# An antibody Fv against D-alanine–poly(phosphoribitol) ligase subunit 2

The starting design is an antibody Fv resting against a patch of helices and loops on bacterial D-alanine–poly(phosphoribitol) ligase subunit 2. Nothing here is measured: every structure and outcome is a computed prediction.

Target: MTIETQLISYFKDTLDADVAAGTPLIEQGIIDSMGVMELITFIEQAFGVEFDMDDMTAEKLGTVTAISRLIISKRGEA

Starting design: VH: QLQLQESGPGLVKPSETLTLTCTVSGGSISARHTFWVWIRQPPGKGLEWIGHIYYTRRTFKNPSLKSRVTVSVDTSKNQFSLKLNSVAATDTALYYCARIRGGHGGELSVIWGQGTLVTVSS VL: QSALTQPASVSGSPGQSITISCTGTSSDDVLWREVSWYQQHPGKAPELMIYKVTNRPSGVSDRFSGSKSGNTASLTISGLQAEDEADYYCSSLTLGLHIVFGGGTKLTVL

Computed backbone of the complex, before any changes:
Amino acid sequence: MTIETQLISYFKDTLDADVAAGTPLIEQGIIDSMGVMELITFIEQAFGVEFDMDDMTAEKLGTVTAISRLIISKRGEA
Amino acid sequence: QLQLQESGPGLVKPSETLTLTCTVSGGSISARHTFWVWIRQPPGKGLEWIGHIYYTRRTFKNPSLKSRVTVSVDTSKNQFSLKLNSVAATDTALYYCARIRGGHGGELSVIWGQGTLVTVSS
Amino acid sequence: QSALTQPASVSGSPGQSITISCTGTSSDDVLWREVSWYQQHPGKAPELMIYKVTNRPSGVSDRFSGSKSGNTASLTISGLQAEDEADYYCSSLTLGLHIVFGGGTKLTVL
Repeated sequence: MTIETQLISYFKDTLDADVAAGTPLIEQGIIDSMGVMELITFIEQAFGVEFDMDDMTAEKLGTVTAISRLIISKRGEA
Repeated sequence: QLQLQESGPGLVKPSETLTLTCTVSGGSISARHTFWVWIRQPPGKGLEWIGHIYYTRRTFKNPSLKSRVTVSVDTSKNQFSLKLNSVAATDTALYYCARIRGGHGGELSVIWGQGTLVTVSS
Repeated sequence: QSALTQPASVSGSPGQSITISCTGTSSDDVLWREVSWYQQHPGKAPELMIYKVTNRPSGVSDRFSGSKSGNTASLTISGLQAEDEADYYCSSLTLGLHIVFGGGTKLTVL
């Protein structure tokens, strides 16, 4: 199962949101302030990575594709 | 009802560390989906966010202050605290603690303390 | 300084309506769906008047209403009263959970 597929399942299962890999999560209100915190918690637990404030930008979190690339990058650094 | 009370020194010398504590009563510091927040307001000026800690203990700091700021929680005392290192005259302000609580689609609740004035002076 | 720009002051007469603007740059970082407005009387802590752009907390008069368009949020106060004379701050969160405040607007009721 790809990282993108797991993220799409997360949004469906947790937020009842049907998203595609390129769906603009912020502009469509799929991510709000509390949703960002819960998403980060999920990602850290599911993929064993750590987030910091530099990771919390629209460029890195704005789509499932962007989030997947960020996760892959952090795993390569471990 | 939930109340917040700031405590700490009113006067701090330049280069020292300012420590403030916010005591939470009528509610739990461990309440879910809650931000425990420090905000300041220099005399005659606007509000400035300093930092906060989420109920999961993740901390967030104003980038302009980040190296000087520590935010922490003491669950046993139902308190959260601010440490601001290396203070200068520009750190003179009214300091507020606040609680921001909400959920997706839910009502937002914001509670402010009454504020405590901190003067940085020789 | 402030990522959110407000006019320094606005004024109106009793019974009139006024609008206070809160404008940011085009940015995915500011969560415009979560804009709040605070009222602050001299010597007192700020009080939440509007959250999530349009919602009023319990106990806040329906004379206060909010809206947004693009990178601008607005607070409208109808039926101005003397006690509305105060400082008003817009606020929101960024995606990085940074809390941002506007510079504040002093409302004078003439």

Binder residues carry H: or L: for the heavy or light chain, and target residues have no prefix. Numbering runs sequentially along each chain.

The heavy chain covers a methionine-rich surface, with H:F35 and H:Y54 against M34, and H:F60 against M37, M53 and M56. H:Y54 also hydrogen-bonds to E38, and H:R58 forms a salt bridge with E44. From the light chain, L:L95 lies against I26 and the stretch from M56 to A58, while L:L97 reaches S33, M37 and M56.

## Round 1: H:G102I

With H:G102I in CDR-H3, the design is predicted to bind more tightly, and the change is kept. The glycine only grazes M34, and the isoleucine only grazes S33, so direct contact explains little. The benefit may come from adjustments nearby: H:H33 replaces H:F35 and H:Y54 against M34, H:R58 reaches M53, and L:D29 meets T57.

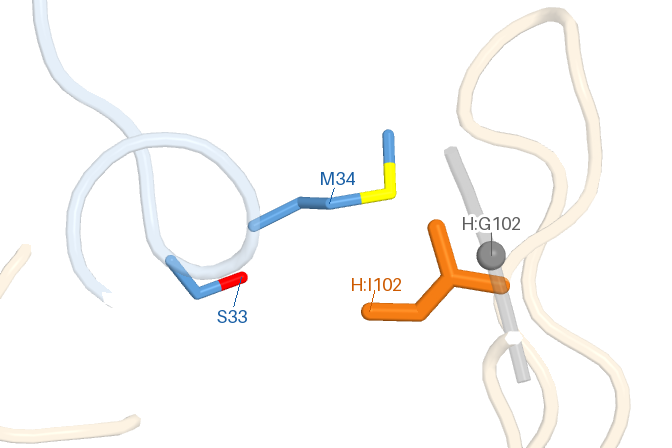
H:G102I near S33 and M34, with the old residue in gray, the new one in orange and the target's residues in blue. In every panel, a dashed line is a polar contact in that particular model; a bond that most other predictions lack is treated as absent in the text.

## Round 2: L:L97T

The L:L97T variant is predicted to bind more weakly than the best design so far and is set aside. In CDR-L3, the leucine spans S33, V36, M37 and M53, whereas threonine rests on M56 in a shifted pose. A shorter, partly polar side chain plausibly covers this greasy patch less well.

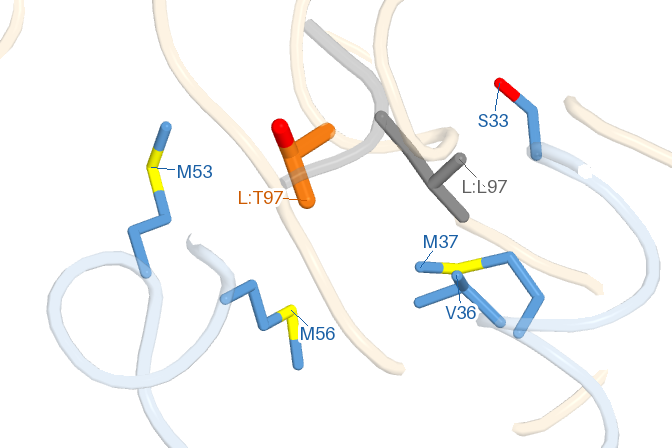
L:L97T with target S33, V36, M37, M53 and M56.

## Round 3: H:R58K + H:G103T

Predicted binding weakens with H:R58K + H:G103T, so neither is kept. In CDR-H2, lysine preserves arginine's salt bridge to E44 and hydrogen bond to the F51 backbone, but leaves M37. The CDR-H3 threonine brushes M34, where glycine has no lasting contact. This round alone cannot divide the cost between them.

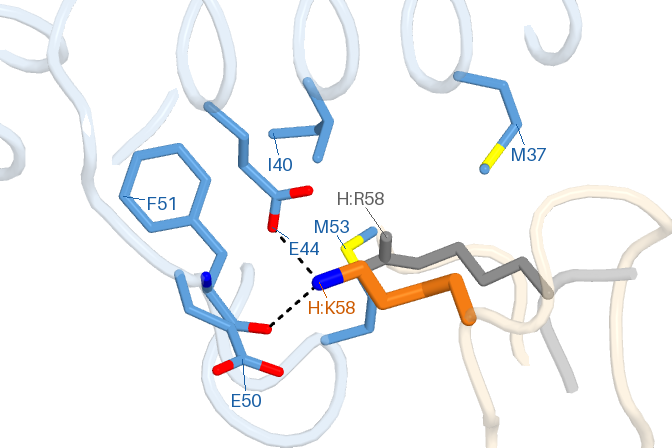
H:R58K with target M37, E44, F51 and M53.

## Round 4: L:L97I + L:H98Q

Together, L:L97I + L:H98Q give a design predicted to bind more weakly, and both are dropped. Isoleucine retains leucine's contacts with S33, V36 and M37 but not M53. Glutamine picks up M53 while giving up histidine's hydrogen bond to D54. H:R58 and H:F60 also leave M53, suggesting that the cost spreads beyond CDR-L3.

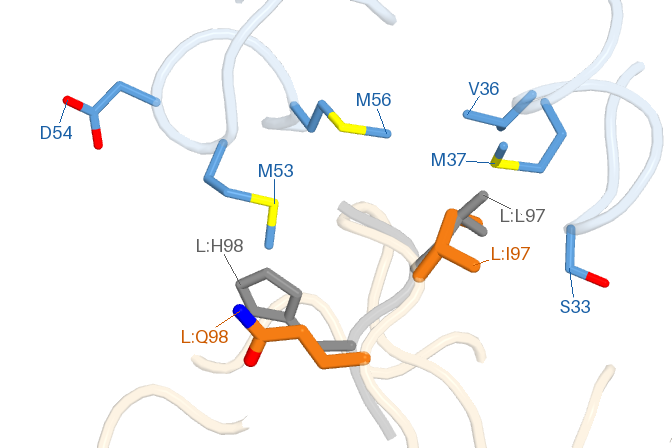
L:L97I + L:H98Q with target S33, V36, M37, M53 and D54.

## Round 5: H:R58K + H:K61R + L:R33K

The combination H:R58K + H:K61R + L:R33K is predicted to bind more weakly and goes no further. H:R61 turns a glancing contact with D54 into a salt bridge and a backbone hydrogen bond. However, H:K58 again leaves M37, and in CDR-L1, L:K33 loses arginine's hydrogen bond to the E27 backbone and only skims G29. The added charge pairing apparently fails to compensate.

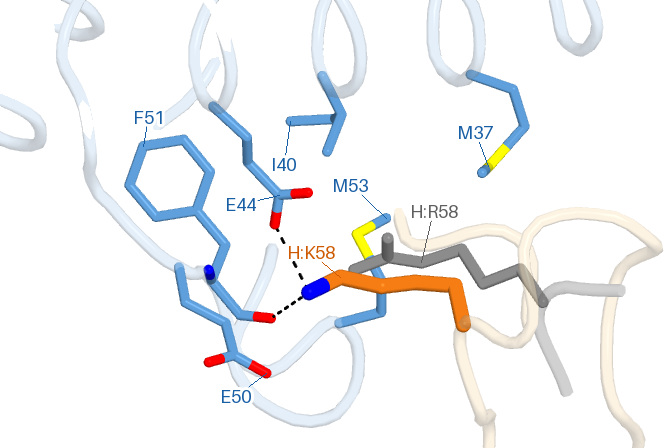
H:R58K beside target M37, I40, E44 and F51.

## Round 6: H:R58K

On its own, H:R58K weakens predicted binding, so arginine stays. Lysine keeps the E44 salt bridge but loses the F51 hydrogen bond and the packing against M37 and M53. In this background, arginine's longer reach and flat guanidinium group seem to supply more than charge.

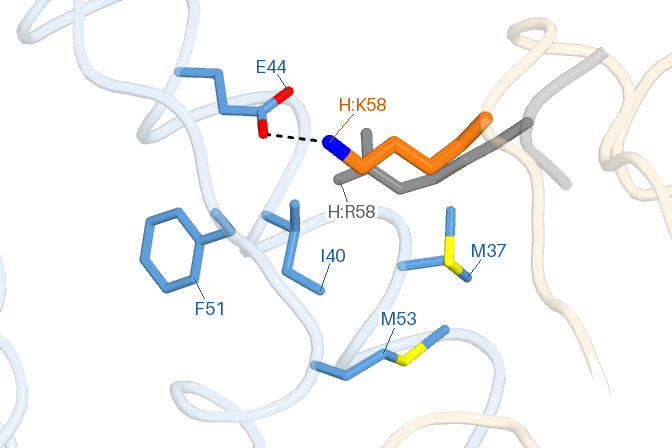
H:R58K among target M37, I40, E44, F51 and M53.

## Round 7: H:R58K + L:L97T

Pairing H:R58K + L:L97T leaves predicted binding about the same, and the best design so far stands. Threonine again trades leucine's contacts for M56, while lysine holds M37, E44 and F51 but not M53. The pose shifts, bringing H:F35 onto M37, H:W49 onto M53 and H:Y54 into a hydrogen bond with E38. These gains may explain why two individually unfavorable changes are tolerated together.

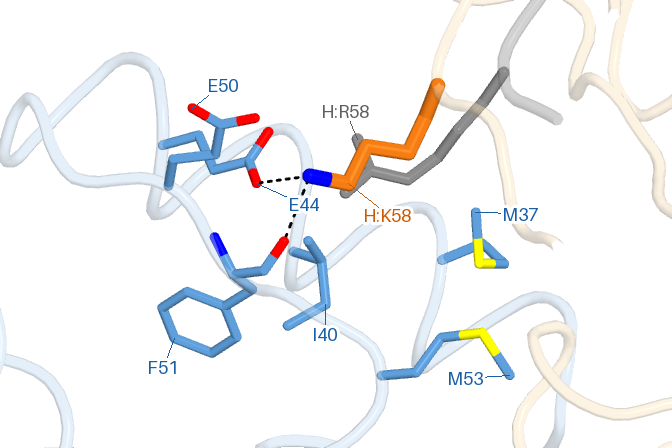
H:R58K near target M37, E44, E50 and F51.

## Round 8: H:H33V

With H:H33V in CDR-H1, the Fv is predicted to bind much more weakly, and histidine is retained. Both side chains lie against M34, so local contacts do not explain so large a drop. Elsewhere, hydrogen bonds from L:D29 to the A58 backbone and from L:H98 to D54 disappear, hinting at a wider disturbance.

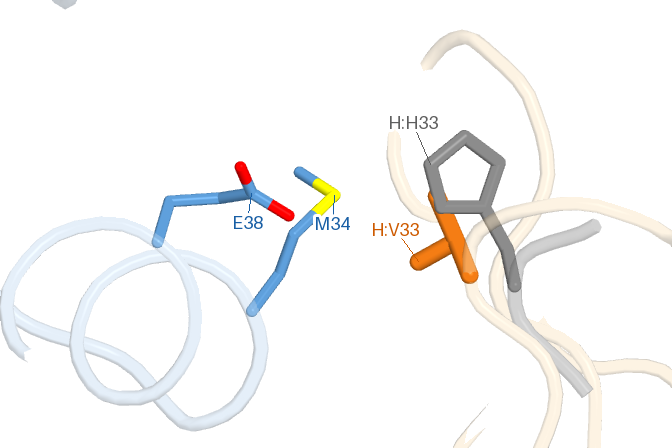
H:H33V with target M34 and E38.

## Round 9: H:F60M + L:D29P

Weaker binding is predicted for H:F60M + L:D29P, and the pair is discarded. The CDR-H2 phenylalanine covers M37 and M53, whereas methionine touches M53 and M56. In CDR-L1, proline meets I26 in place of aspartate's contact with T57 and hydrogen bond to the A58 backbone. Either change could be responsible, and new heavy-chain hydrogen bonds to E38 do not make up the difference.

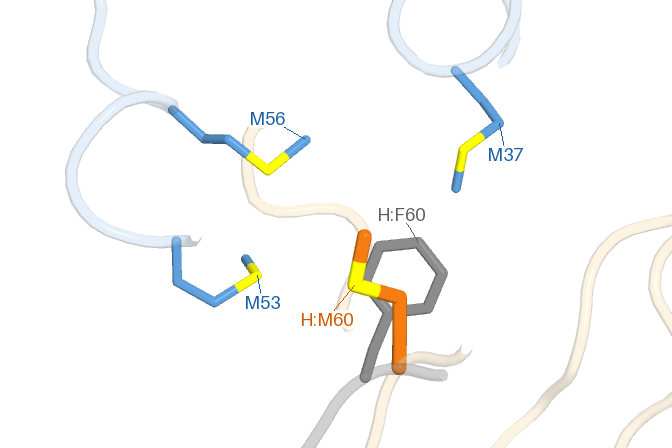
H:F60M with target M37, M53 and M56.

## Round 10: H:R58K + H:I102G + H:G103T

The design carrying H:R58K + H:I102G + H:G103T is predicted to bind more tightly and becomes the best design so far. Lysine keeps the bonds to E44 and F51 without arginine's methionine contacts. H:G102 and H:T103 touch the target only lightly, around M34 and E38, but the pose shifts: H:F35 settles on M34 and M37, and H:F60 gains M56.

This variant differs from that of round 3 only at H:102, so glycine is preferable to isoleucine alongside H:K58 and H:T103, the reverse of round 1. Its flexibility may let the loop accommodate the neighboring threonine.

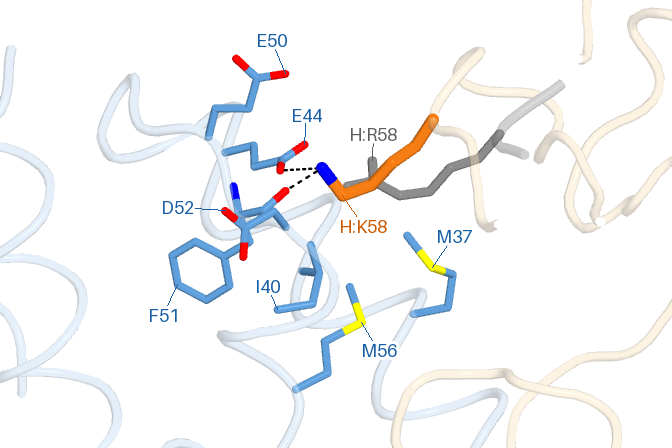
H:R58K with target M37, E44, F51, D52 and M56.

## Round 11: H:H104Q + L:L93D

Adding H:H104Q + L:L93D tightens predicted binding, and both are carried forward. Like histidine, glutamine nestles among L15, I31, D32 and G35 and hydrogen-bonds to the backbone of I30 and D32, though bonds to the D32 side chain and E38 are lost. Aspartate only brushes S33 and M34, where leucine rests firmly against S33.

Neither site shows an obvious gain, and neither change is tested alone. The advantage may be indirect, as H:Y54 and H:Y55 now hydrogen-bond to E38 and the framework residue H:W49 reaches M53.

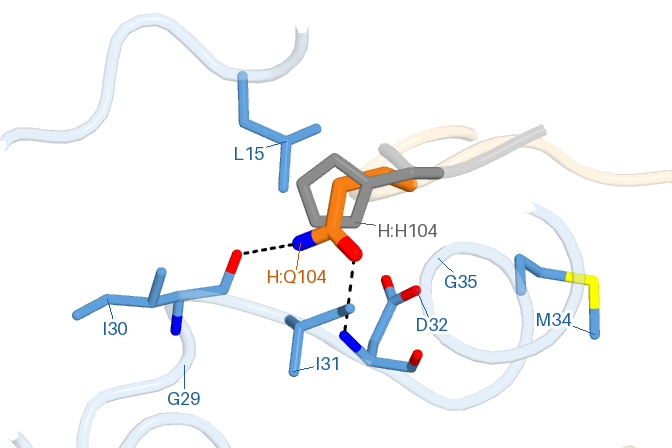
H:H104Q with target L15, I30, I31, D32 and G35.

## Round 12: H:Y54H

The single change H:Y54H makes predicted binding much weaker, so tyrosine stays. This CDR-H2 tyrosine lies across M37 and E38 on a target helix and hydrogen-bonds to the glutamate. Histidine keeps only M37, probably because its shorter side chain cannot place a donor where the hydroxyl sits. H:W49 and H:P63 also lose M53, and a new bond from H:H33 to E38 does not rescue the design.

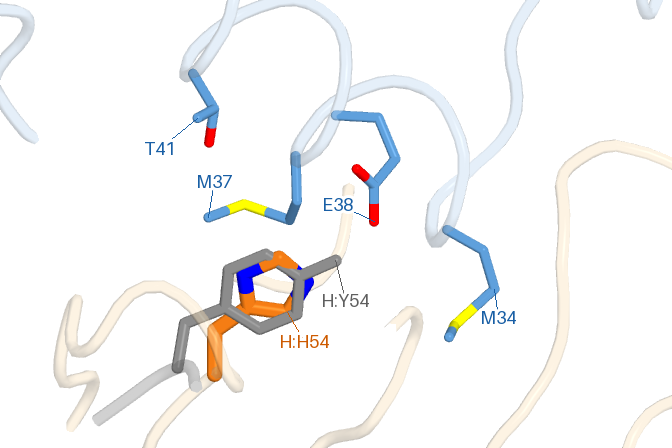
H:Y54H with target M34, M37, E38 and T41.

## Round 13: H:Y54I + H:Q104I

With H:Y54I + H:Q104I, the Fv is predicted to bind far more weakly, and neither is adopted. H:I54 touches M37 but loses E38. H:I104 lies against L15, M34, G35 and E38, without glutamine's bonds to the I30 and D32 backbone. Both changes replace hydrogen-bonding groups with hydrocarbon, a likely cost whose shares cannot be separated.

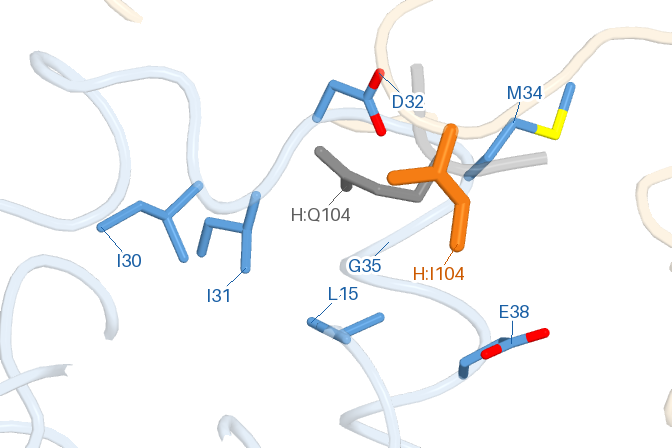
H:Q104I with target L15, I30, D32, M34, G35 and E38.

## Round 14: H:Y54K + H:G102L + H:T103V

A large loss of binding is predicted for H:Y54K + H:G102L + H:T103V, which is set aside. Although lysine could in principle pair with E38, it keeps none of tyrosine's contacts and finds no stable partner. Leucine reaches M37, while valine, like threonine, merely skims M34. The Fv adopts a different pose, perhaps because the aromatic anchor is gone, CDR-H3 is bulkier, or both.

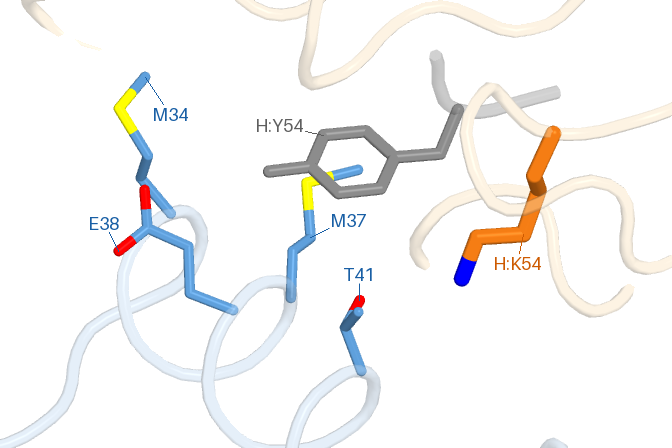
H:Y54K with target M34, M37, E38 and T41.

## Round 15: H:F35V + H:Q104V

The H:F35V + H:Q104V variant is predicted to bind much more weakly and is not kept. In CDR-H1, valine retains M34 but loses phenylalanine's contact with M37. H:V104 touches only D32, giving up glutamine's broader packing and its hydrogen bonds. Valine seems too short at one or both sites, and the bond from H:Y54 to E38 also disappears.

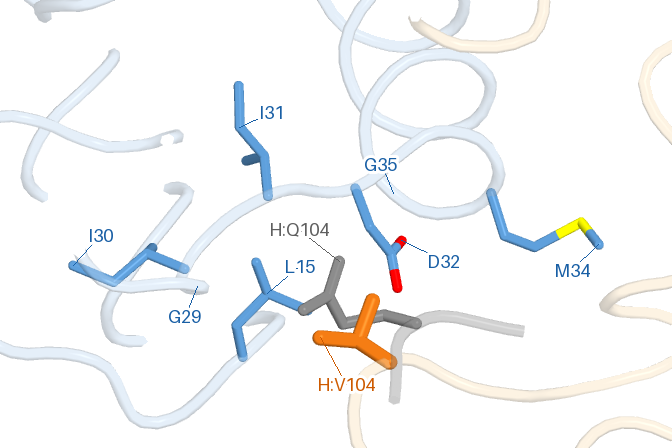
H:Q104V with target L15, I30, I31, D32 and G35.

## Round 16: L:G96M

Predicted binding is essentially unchanged by L:G96M, so glycine remains in CDR-L3. Its backbone hydrogen bond to S33 gives way to methionine packing against M34 and M37, while H:Y54 and H:Y55 lose their bonds to E38. Hydrophobic gains and polar losses may roughly cancel.

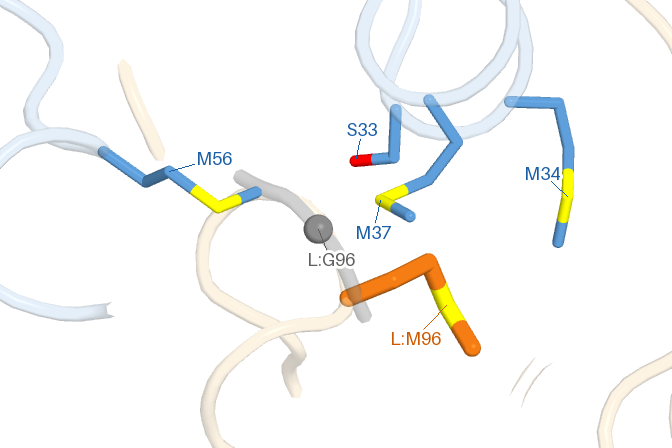
L:G96M with target S33, M34, M37 and M56.

## The resulting design

The best design overall comes from round 11 and is predicted to bind much more tightly than the start, with a confidently modelled interface. Its net changes are H:R58K + H:G103T + H:H104Q + L:L93D.

Final design: VH: QLQLQESGPGLVKPSETLTLTCTVSGGSISARHTFWVWIRQPPGKGLEWIGHIYYTRKTFKNPSLKSRVTVSVDTSKNQFSLKLNSVAATDTALYYCARIRGTQGGELSVIWGQGTLVTVSS VL: QSALTQPASVSGSPGQSITISCTGTSSDDVLWREVSWYQQHPGKAPELMIYKVTNRPSGVSDRFSGSKSGNTASLTISGLQAEDEADYYCSSDTLGLHIVFGGGTKLTVL

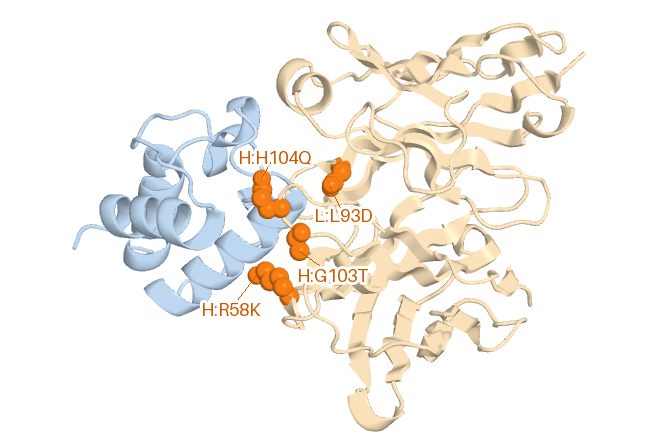
The final complex, with the target in pale blue, the binder in pale orange and side chains that differ from the start as orange spheres.

## What this target wants from a binder

The predictions favor broad hydrophobic side chains over the target's methionines. H:F35 covers M34 and M37, H:F60 spans M37, M53 and M56, and L:L95 extends the cover toward I26, V36 and L61.

Around this patch they favor well-placed polar groups. The clearest case is tyrosine at H:54, which combines packing on M37 with a hydrogen bond to E38, supported by H:Y55. H:104 appears to need a side chain such as glutamine that both fills the space beside L15 and bonds to the backbone of I30 and D32. Positive residues at H:58 and L:52 pair with E44 and D32 respectively, and the CDR-L3 backbone hydrogen-bonds to S33.

The predictions disfavor replacing H:Y54, putting valine at H:33, and combinations that shrink H:F35 or make H:104 purely aliphatic. Extra salt bridges or hydrophobic contacts do not ensure tighter predicted binding. The choices of arginine or lysine at H:58 and of glycine or isoleucine at H:102 appear to depend on the surrounding sequence and the pose, so they are best judged in combination.